# A minibinder against the helical face of ORFF

The binder covers a mostly helical surface of ORFF (NCBI gi: 806602), where methionine, phenylalanine and leucine side chains form a nonpolar centre bordered by acidic and other polar residues. The binder has 90 residues and two helices, the second of which supplies most of the interface. All structures and outcomes here come from computation, and none is measured in an assay.

Target sequence: MLLTIRVPELNNKEFSFKDSTANIKMATRLMKKSFQDQVDAQEASEVSEENKDISKMSDEEYLQYQIEQNKKQIHTFDTELKSIDFTIEILGKILGLNKKDSSILEELSLTEIGELLAHVSFRLNNPGVSEDEYWDLQEVGSTKK

Starting binder: MDLVKEFLRKSQEEFERRVEEALEDFRERLKEALEAGSEEAIARAYRNFHIDLWLALGNLPKNGFDLIAVQRRSAVANVIEAERERYGGR

Predicted structure:
Amino acid sequence: MLLTIRVPELNNKEFSFKDSTANIKMATRLMKKSFQDQVDAQEASEVSEENKDISKMSDEEYLQYQIEQNKKQIHTFDTELKSIDFTIEILGKILGLNKKDSSILEELSLTEIGELLAHVSFRLNNPGVSEDEYWDLQEVGSTKK
Amino acid sequence: MDLVKEFLRKSQEEFERRVEEALEDFRERLKEALEAGSEEAIARAYRNFHIDLWLALGNLPKNGFDLIAVQRRSAVANVIEAERERYGGR
């Protein structure tokens, strides 16, 4: 089935894609990655509660502590970049964008990319819901009765 | 304090709230459909529940990308806290 979505952040540009097994697998991998990133962040927060008495460190110990924290931050940046790049690559494939046109997605904010992924994933998993109905559901969801 | 923990706690609460609302809506629709004896209304109740669950899941990718900003703010806050503990607010 051919699905069409409208993306307000791209001047209401319309994109079409099939509800193919390949597209469903790609969207599922992105949803899984998003959940895994949140689990990983929770676990890292729990470990960071480990006691370090910074006030009692020698100057050498504090320098080593700072180096370790910087290395952890570099790893976090690398993970974030990989997740962003992976998401843009896969959304581009689902939306039928060639590599030239995938730069359109890089103009979106991170929040807008997340919203686009949610939109694409919803339509692939609910192909009987029209695009107009999707937007009606978004309005009701924000003001729920 | 821990900005990542607070963000994830609020995200979980919002997901749970949406799921609870979906369950309540489903129970009400199913009850009405059974009282009417309508197989079509029963099917619609299940369809609407499936839609409501997928709408609740739609926050997952949004939260994952919003988390990047929260992690960066948390990292800055952690550096500031470490400096205060080390140097006593100098």

In the starting model, binder I51, W54 and L55 gather around target F122, while binder L60 and P61 lie against target M31. Binder F65 and I68 cover the area around target I84 and L110. At one edge the first helix meets target Q38, A41 and Q42, and at another the end of the second helix reaches target I54, D59 and Y62.

Each mutant is built on the running best, initially the starting binder. Substitutions always refer to the binder.

## The edges and the centre around target F122

The first mutant carries G64N and R86F. On this prediction, the pair would make binding about the same. Binder G64 only grazes target Q38, whereas N64 rests against target S34 and hydrogen bonds to D37. Binder F86 lies along target M57, S58, D59 and Y62, giving up the arginine's salt bridge to D59 and its hydrogen bond to the M57 backbone. Elsewhere, binder K62 gains a salt bridge to target E115, while binder V4 and L67 lose their packing on target A41. Gains and losses may cancel, and neither substitution is kept.

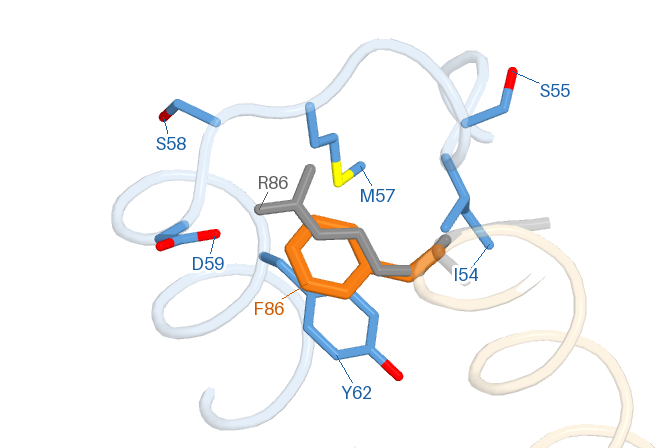
R86F beside target I54, M57, D59 and Y62, with the old side chain in gray, the new one in orange and target residues in blue. Here and below, any dashes link polar atoms that lie close in one sampled model; the text goes by what most predictions agree on, which may be fewer bonds.

The next mutant combines L8K, R47Q, K62R and A82L. Relative to the running best, it greatly weakens the predicted association. The binder cannot be placed reliably, so only the old contacts offer clues. L8K puts a charge where leucine fits against target Q38, A41 and Q42, and R47Q removes the charge that pairs with target E133. Either could be costly, but the other two substitutions cannot be excluded.

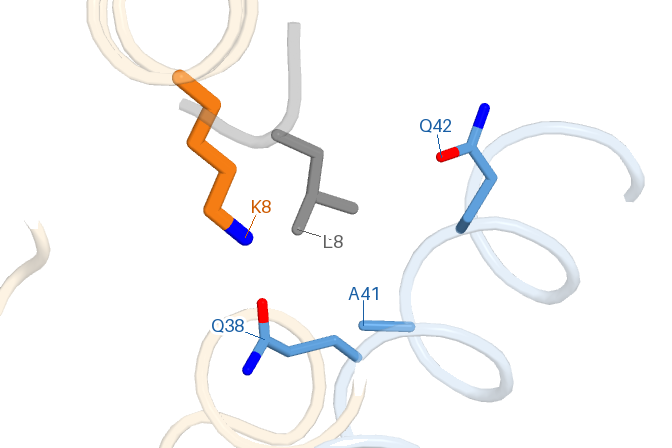
L8K near target Q38, A41 and Q42, with the mutant laid onto the earlier design's pose.

In the computational screen, L8E, W54F, L55F and D66N together are predicted to weaken binding sharply. Again there is no dependable model of the complex. In the running best, binder W54 covers target F122 and N125, and binder L55 sits against target F122 and L137. Shrinking one while enlarging the other may spoil that fit. The mutant also charges binder position 8 and alters the aspartate that hydrogen bonds to target T111, so the cause remains open.

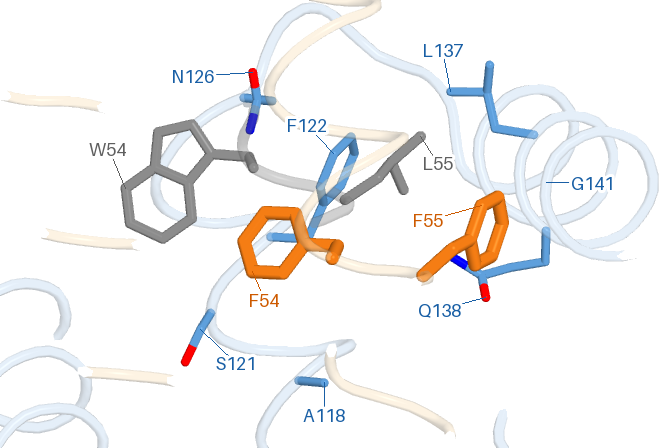
W54F and L55F near target F122, N126 and L137, with the mutant laid onto the earlier design's pose.

G58I comes alone, and on this prediction it would make binding stronger. The glycine, in the binder's second helix, hardly reaches target A118, but isoleucine packs against M31, A118 and S121. Nearby, binder P61 gains contact with target F35, and binder K62 forms a salt bridge with target E115. The isoleucine probably fills an empty, largely nonpolar space, and replacing a flexible glycine may also steady the helix. G58I is carried forward.

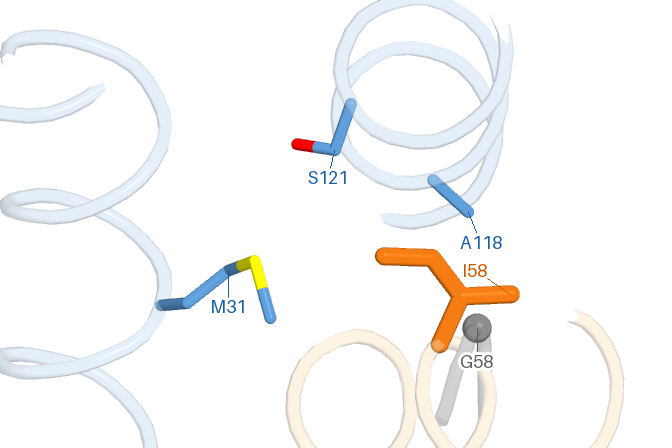
G58I among target M31, A118 and S121.

## The surfaces around target Y62, E115 and M31

R47E, L55K, E83K and R86H come next. Relative to the running best, they greatly weaken the modelled association and leave the binder's position uncertain. R47E turns the partner of target E133 into a like charge, and L55K brings a charge to the nonpolar target pair F122 and L137. The other two replace residues that hydrogen bond to target Y62 and pair with target D59. Any of these could contribute.

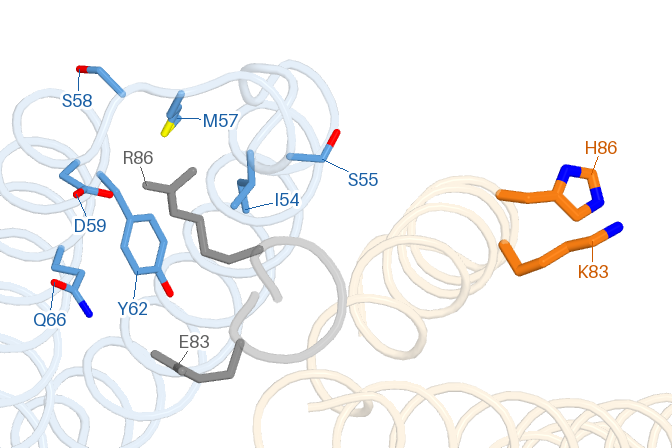
R86H and E83K near target D59, Y62 and Q66, with the mutant laid onto the earlier design's pose.

A mutant with N48Y, I58F, K62R and F65V is predicted to bind far more weakly, and it yields no trustworthy arrangement of the two chains. In the running best, binder F65 spans target T87, L110, I113, G114 and L117, an area that valine is probably too small to cover. Phenylalanine at binder position 58 may crowd the space that isoleucine fills, and N48Y replaces a hydrogen bond partner of the target K145 backbone. These effects cannot be separated.

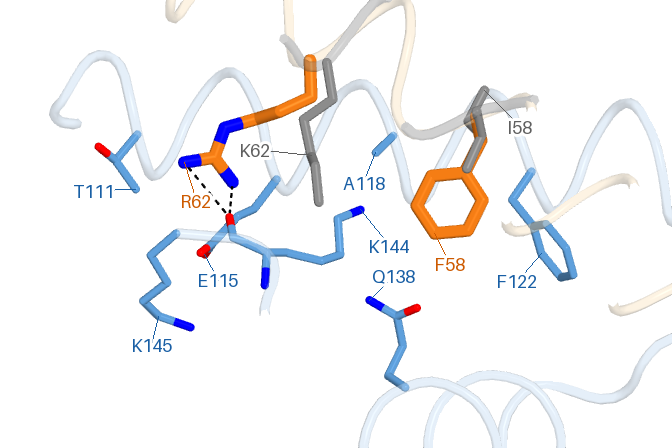
I58F and K62R with target T111, E115, A118 and F122.

On the next prediction, N48A, K62L, E83Y and E85N would make binding much weaker. Binder L62 still lies against target G114 and E115 but cannot form the lysine's salt bridge. Binder A48 loses the hydrogen bond to the target K145 backbone, and binder Y83 loses the one to target Y62. Binder N85 only brushes target I54. The combined loss of polar contacts is a plausible cause.

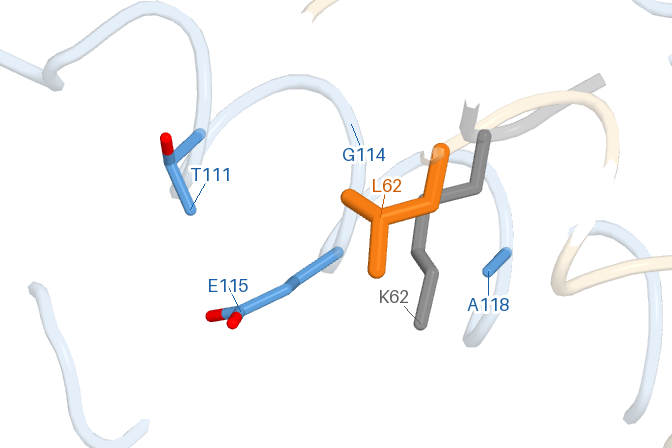
K62L beside target T111, G114, E115 and A118.

Relative to the running best, L57V leaves the computed association about the same. Binder L57 touches target M31, while the shorter valine makes no consistent contact with the target. This suggests that the contact contributes little. The running best keeps leucine.

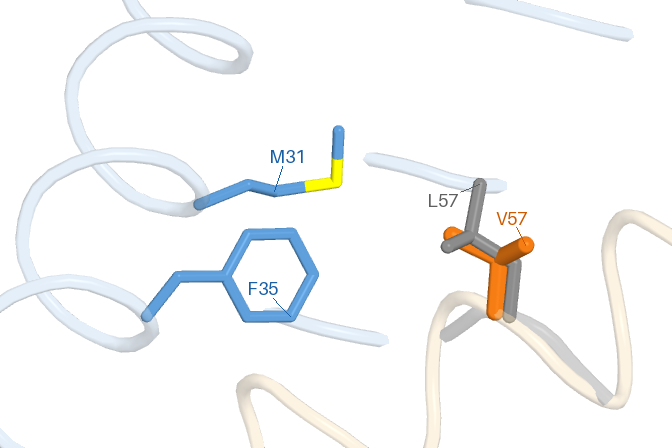
L57V near target M31 and F35.

In the screen, E85A is predicted to leave binding essentially unchanged. Binder E85 rests on target I54 but also sits near the like charge of target D53. Alanine keeps the I54 contact and removes that charge, so the repulsion seems to matter little, perhaps because water screens it. The substitution is not kept.

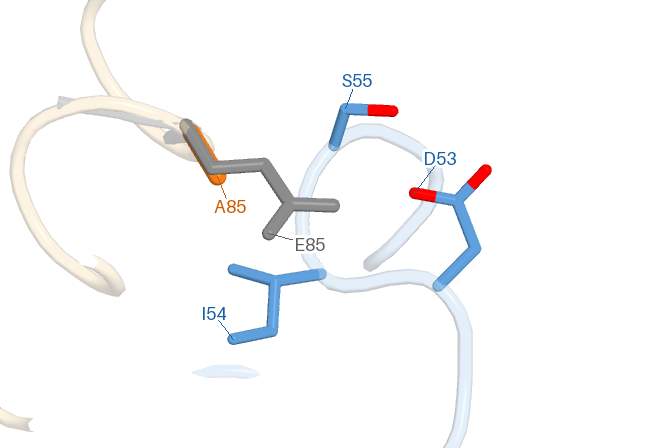
E85A beside target D53, I54 and S55.

## The aromatic patches at target F122 and Y62

N48D and W54L are tested as a pair. On this prediction, they would make binding much weaker. Binder W54 reaches target M31, F122, N125 and N126, whereas leucine reaches only F122. Binder D48 loses the asparagine's hydrogen bond to the target K145 backbone. The links from binder H50 to target N126 and from binder K62 to target E115 also disappear. Losing the broad indole ring is a likely cause, though this pair does not isolate it.

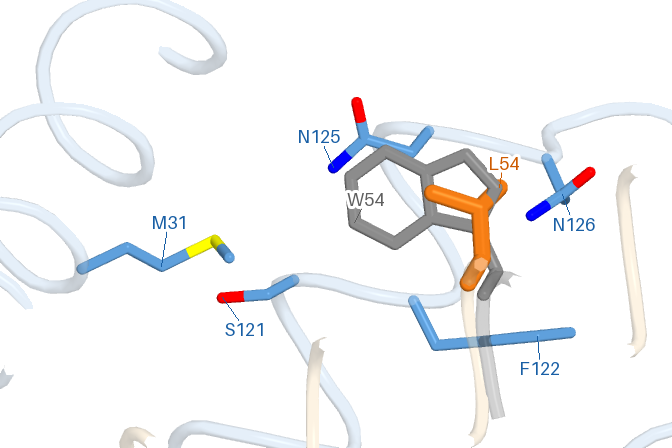
W54L among target M31, F122, N125 and N126.

Relative to the running best, R47L with L60F greatly weakens the predicted association. The binder settles in a different orientation. Binder L47 trades the salt bridge with target E133 for packing against F122, Y134, L137 and Q138. Binder L60 contacts target F35 and makes a backbone hydrogen bond to Q38, while its replacement lies against target Q38 and A41. The new nonpolar contacts apparently do not make up for the original arrangement.

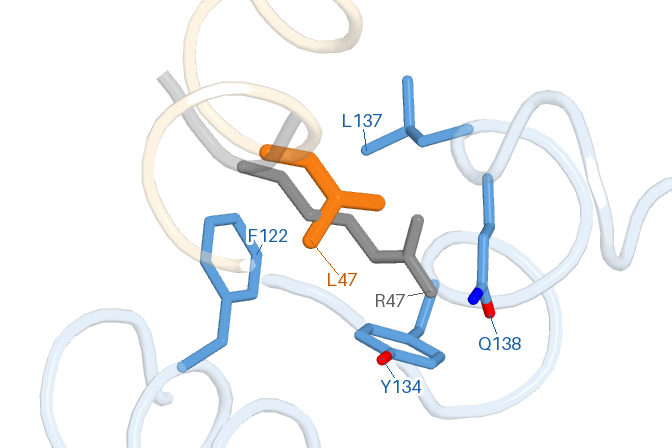
R47L near target F122, Y134, L137 and Q138, with the old binder laid onto the new pose.

The combination of D2N, H50N, A82S and R86Y is predicted to strengthen binding. At the binder's N-terminus, D2 sits near the like charge of target E49. Asparagine instead hydrogen bonds to E49 and keeps the bond to target S45. Binder Y86 preserves the packing on target I54 and Y62 and replaces the salt bridge to D59 with a hydrogen bond, while binder R90 takes over the bond to the target M57 backbone. Binder N50 still bonds to target N126, and binder S82 stays at the margin of contact. Positions 2 and 86 show the clearest changes, but neither is isolated. All four substitutions are carried forward.

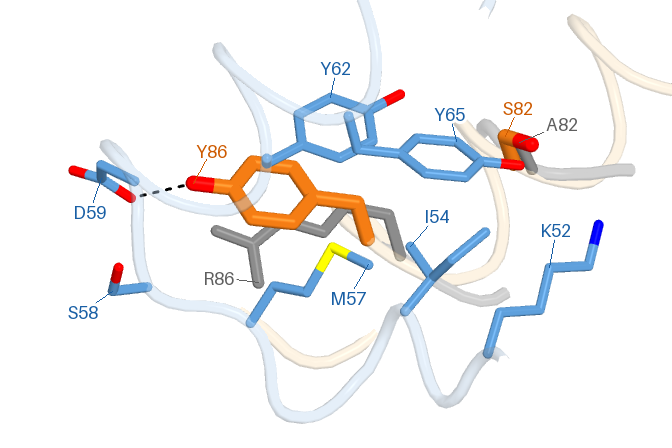
R86Y and A82S near target I54, M57, D59, Y62 and Y65.

On the following prediction, L60S, K62V, E83D and Y86H would make binding far weaker. Binder S60 loses the leucine's hold on target F35 and Q38. Binder V62 has no salt bridge to target E115 and lies by S34, F35 and Q38 instead. Binder I58 and P61 both leave target M31, which suggests that the centre has shifted. Hydrogen bonds from binder D83 to target Y62 and Q66, and from binder H86 to target D59, apparently do not compensate.

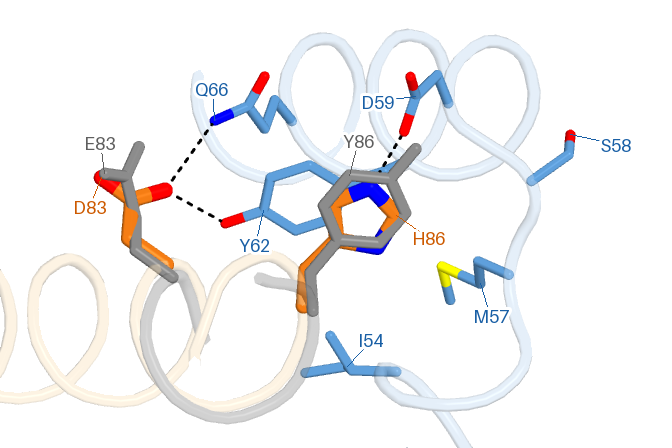
Y86H and E83D beside target M57, D59, Y62 and Q66.

W54L now comes alone. Relative to the running best, it greatly weakens the modelled association. The tryptophan covers target F122, N125 and N126, and with leucine the binder has no reliable placement. This substitution is therefore enough to cause a large predicted loss without N48D. The site appears to need a large, flat surface as well as hydrophobicity.

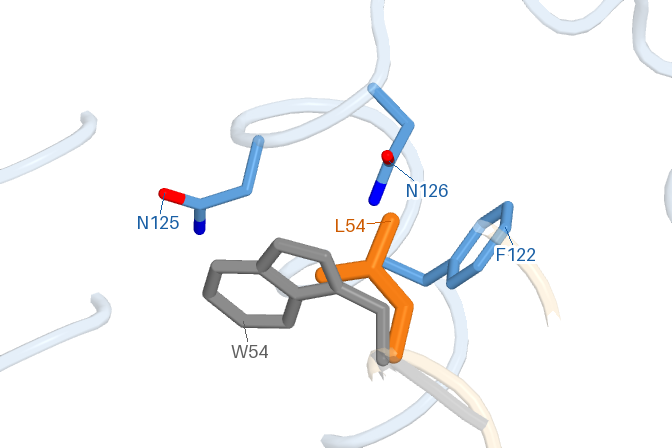
W54L near target F122, N125 and N126, with the mutant laid onto the earlier design's pose.

## The central helices and the flanking loops

In the screen, P61A with D66E is predicted to strengthen binding. Binder A61 keeps the proline's contacts with target M31, F35 and S34, while binder E66 loses the aspartate's hydrogen bond to target T111, so the local contacts do not explain the gain. Farther away, binder R18 and R29 gain hydrogen bonds to the backbone of target G141 and T143, respectively, and binder N2 loses its bond to target E49. Alanine may suit the helix better than proline, but it is not tested alone. Both substitutions are carried forward.

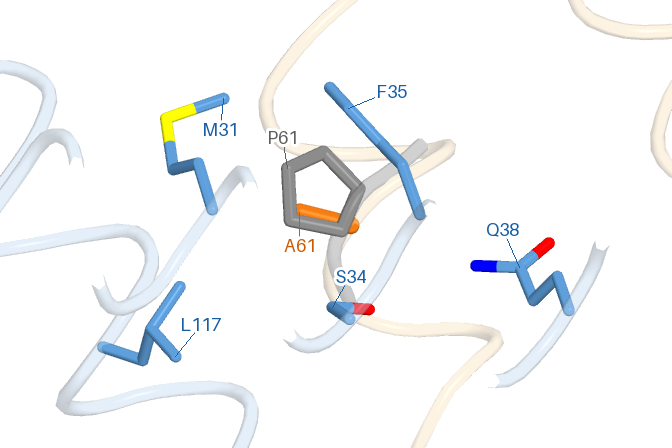
P61A among target M31, S34, F35, Q38 and L117.

F65Y, on this prediction, would make binding no different. Tyrosine keeps the ring's contacts with target T87, L110, I113, G114 and L117 and adds a hydrogen bond to T87. That bond may only repay the cost of taking the hydroxyl out of water. The running best keeps phenylalanine.

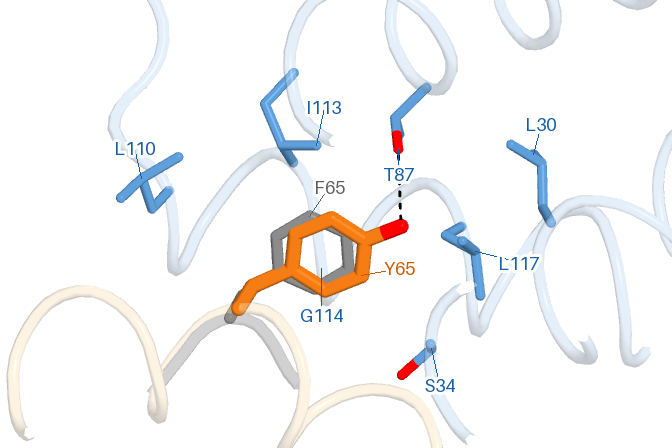
F65Y among target T87, L110, I113, G114 and L117.

Relative to the running best, D52E, L55M, L67V and R90H together weaken the predicted association. Binder D52 hydrogen bonds to the side chain and backbone of target T143, and the longer glutamate keeps neither bond. Binder R18 and R29 also let go of this C-terminal loop, and binder V67 retains little of the leucine's packing on target Q38 and A41. Binder M55 still covers target F122 and L137, and binder H90 still bonds to target M57. The loss therefore seems more likely to come from positions 52 and 67.

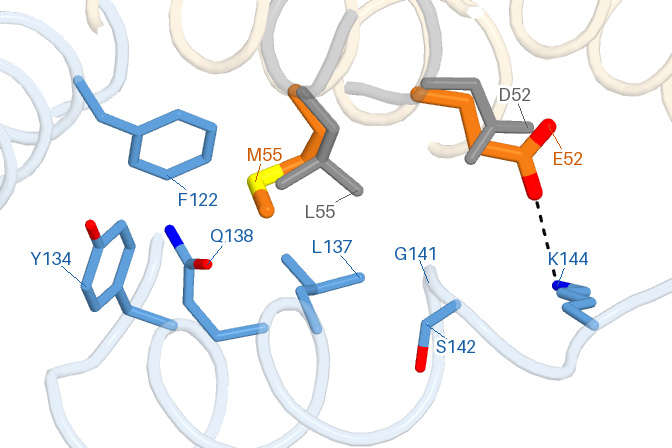
L55M and D52E near target F122, L137, Q138, G141 and S142.

I58G, A61P, S82A and Y86R return four positions to their starting residues and are predicted to weaken binding sharply. Glycine gives up the isoleucine's packing on target A118 and F122. Binder P61 lacks the alanine's contacts with target S34 and F35 in this model, and binder R29 and N48 lose target T143. Binder R86 regains its salt bridge to target D59, which is evidently not enough. The result agrees with the earlier gain from G58I, though it does not isolate that position.

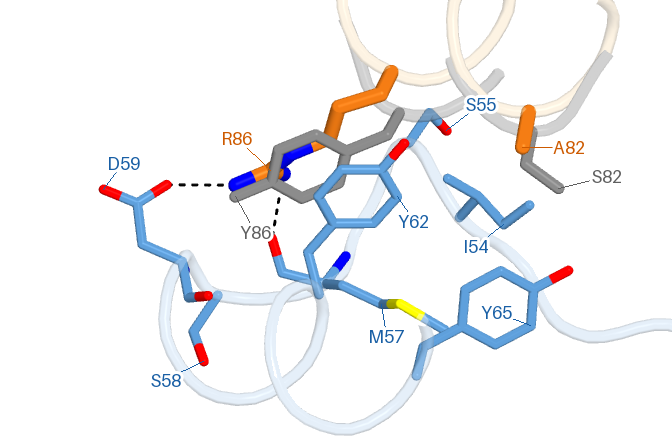
Y86R and S82A near target I54, M57, D59, Y62 and Y65.

## The whole interface

The overall best design carries D2N, H50N, G58I, P61A, D66E, A82S and R86Y. It is predicted to bind far more strongly than the starting binder, and its interface is modelled with confidence.

Final binder: MNLVKEFLRKSQEEFERRVEEALEDFRERLKEALEAGSEEAIARAYRNFNIDLWLALINLAKNGFELIAVQRRSAVANVIESEREYYGGR

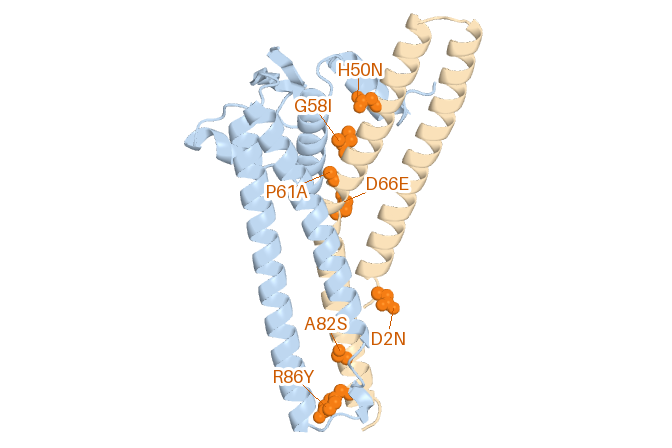
The final complex, with the target in pale blue, the binder in pale orange and the side chains that differ from the start as orange spheres.

The predictions favor a well-filled nonpolar centre. The firmest evidence is for tryptophan at binder position 54, over target F122, N125 and N126, and isoleucine at binder position 58, against target A118. Combined mutants give less direct support to leucine at binder positions 55 and 60 and alanine at 61. Binder position 65 accepts either phenylalanine or tyrosine against the target patch around L110 and L117.

Around that centre, the predictions favor polar side chains that complement the target, although this evidence comes from grouped substitutions. Binder R47 and K62 pair with target E133 and E115, binder D52 holds target T143, and binder Y86 offers a ring to target Y62 and a hydrogen bond to D59. Binder positions 57 and 85 tolerate the smaller residues tried.

The changes to avoid, on these predictions, are shrinking the central anchors, putting charges on the nonpolar patches, and removing or reversing the positive charges that face the target's glutamates. An extra hydrogen bond or the removal of a like charge does not by itself ensure stronger predicted binding.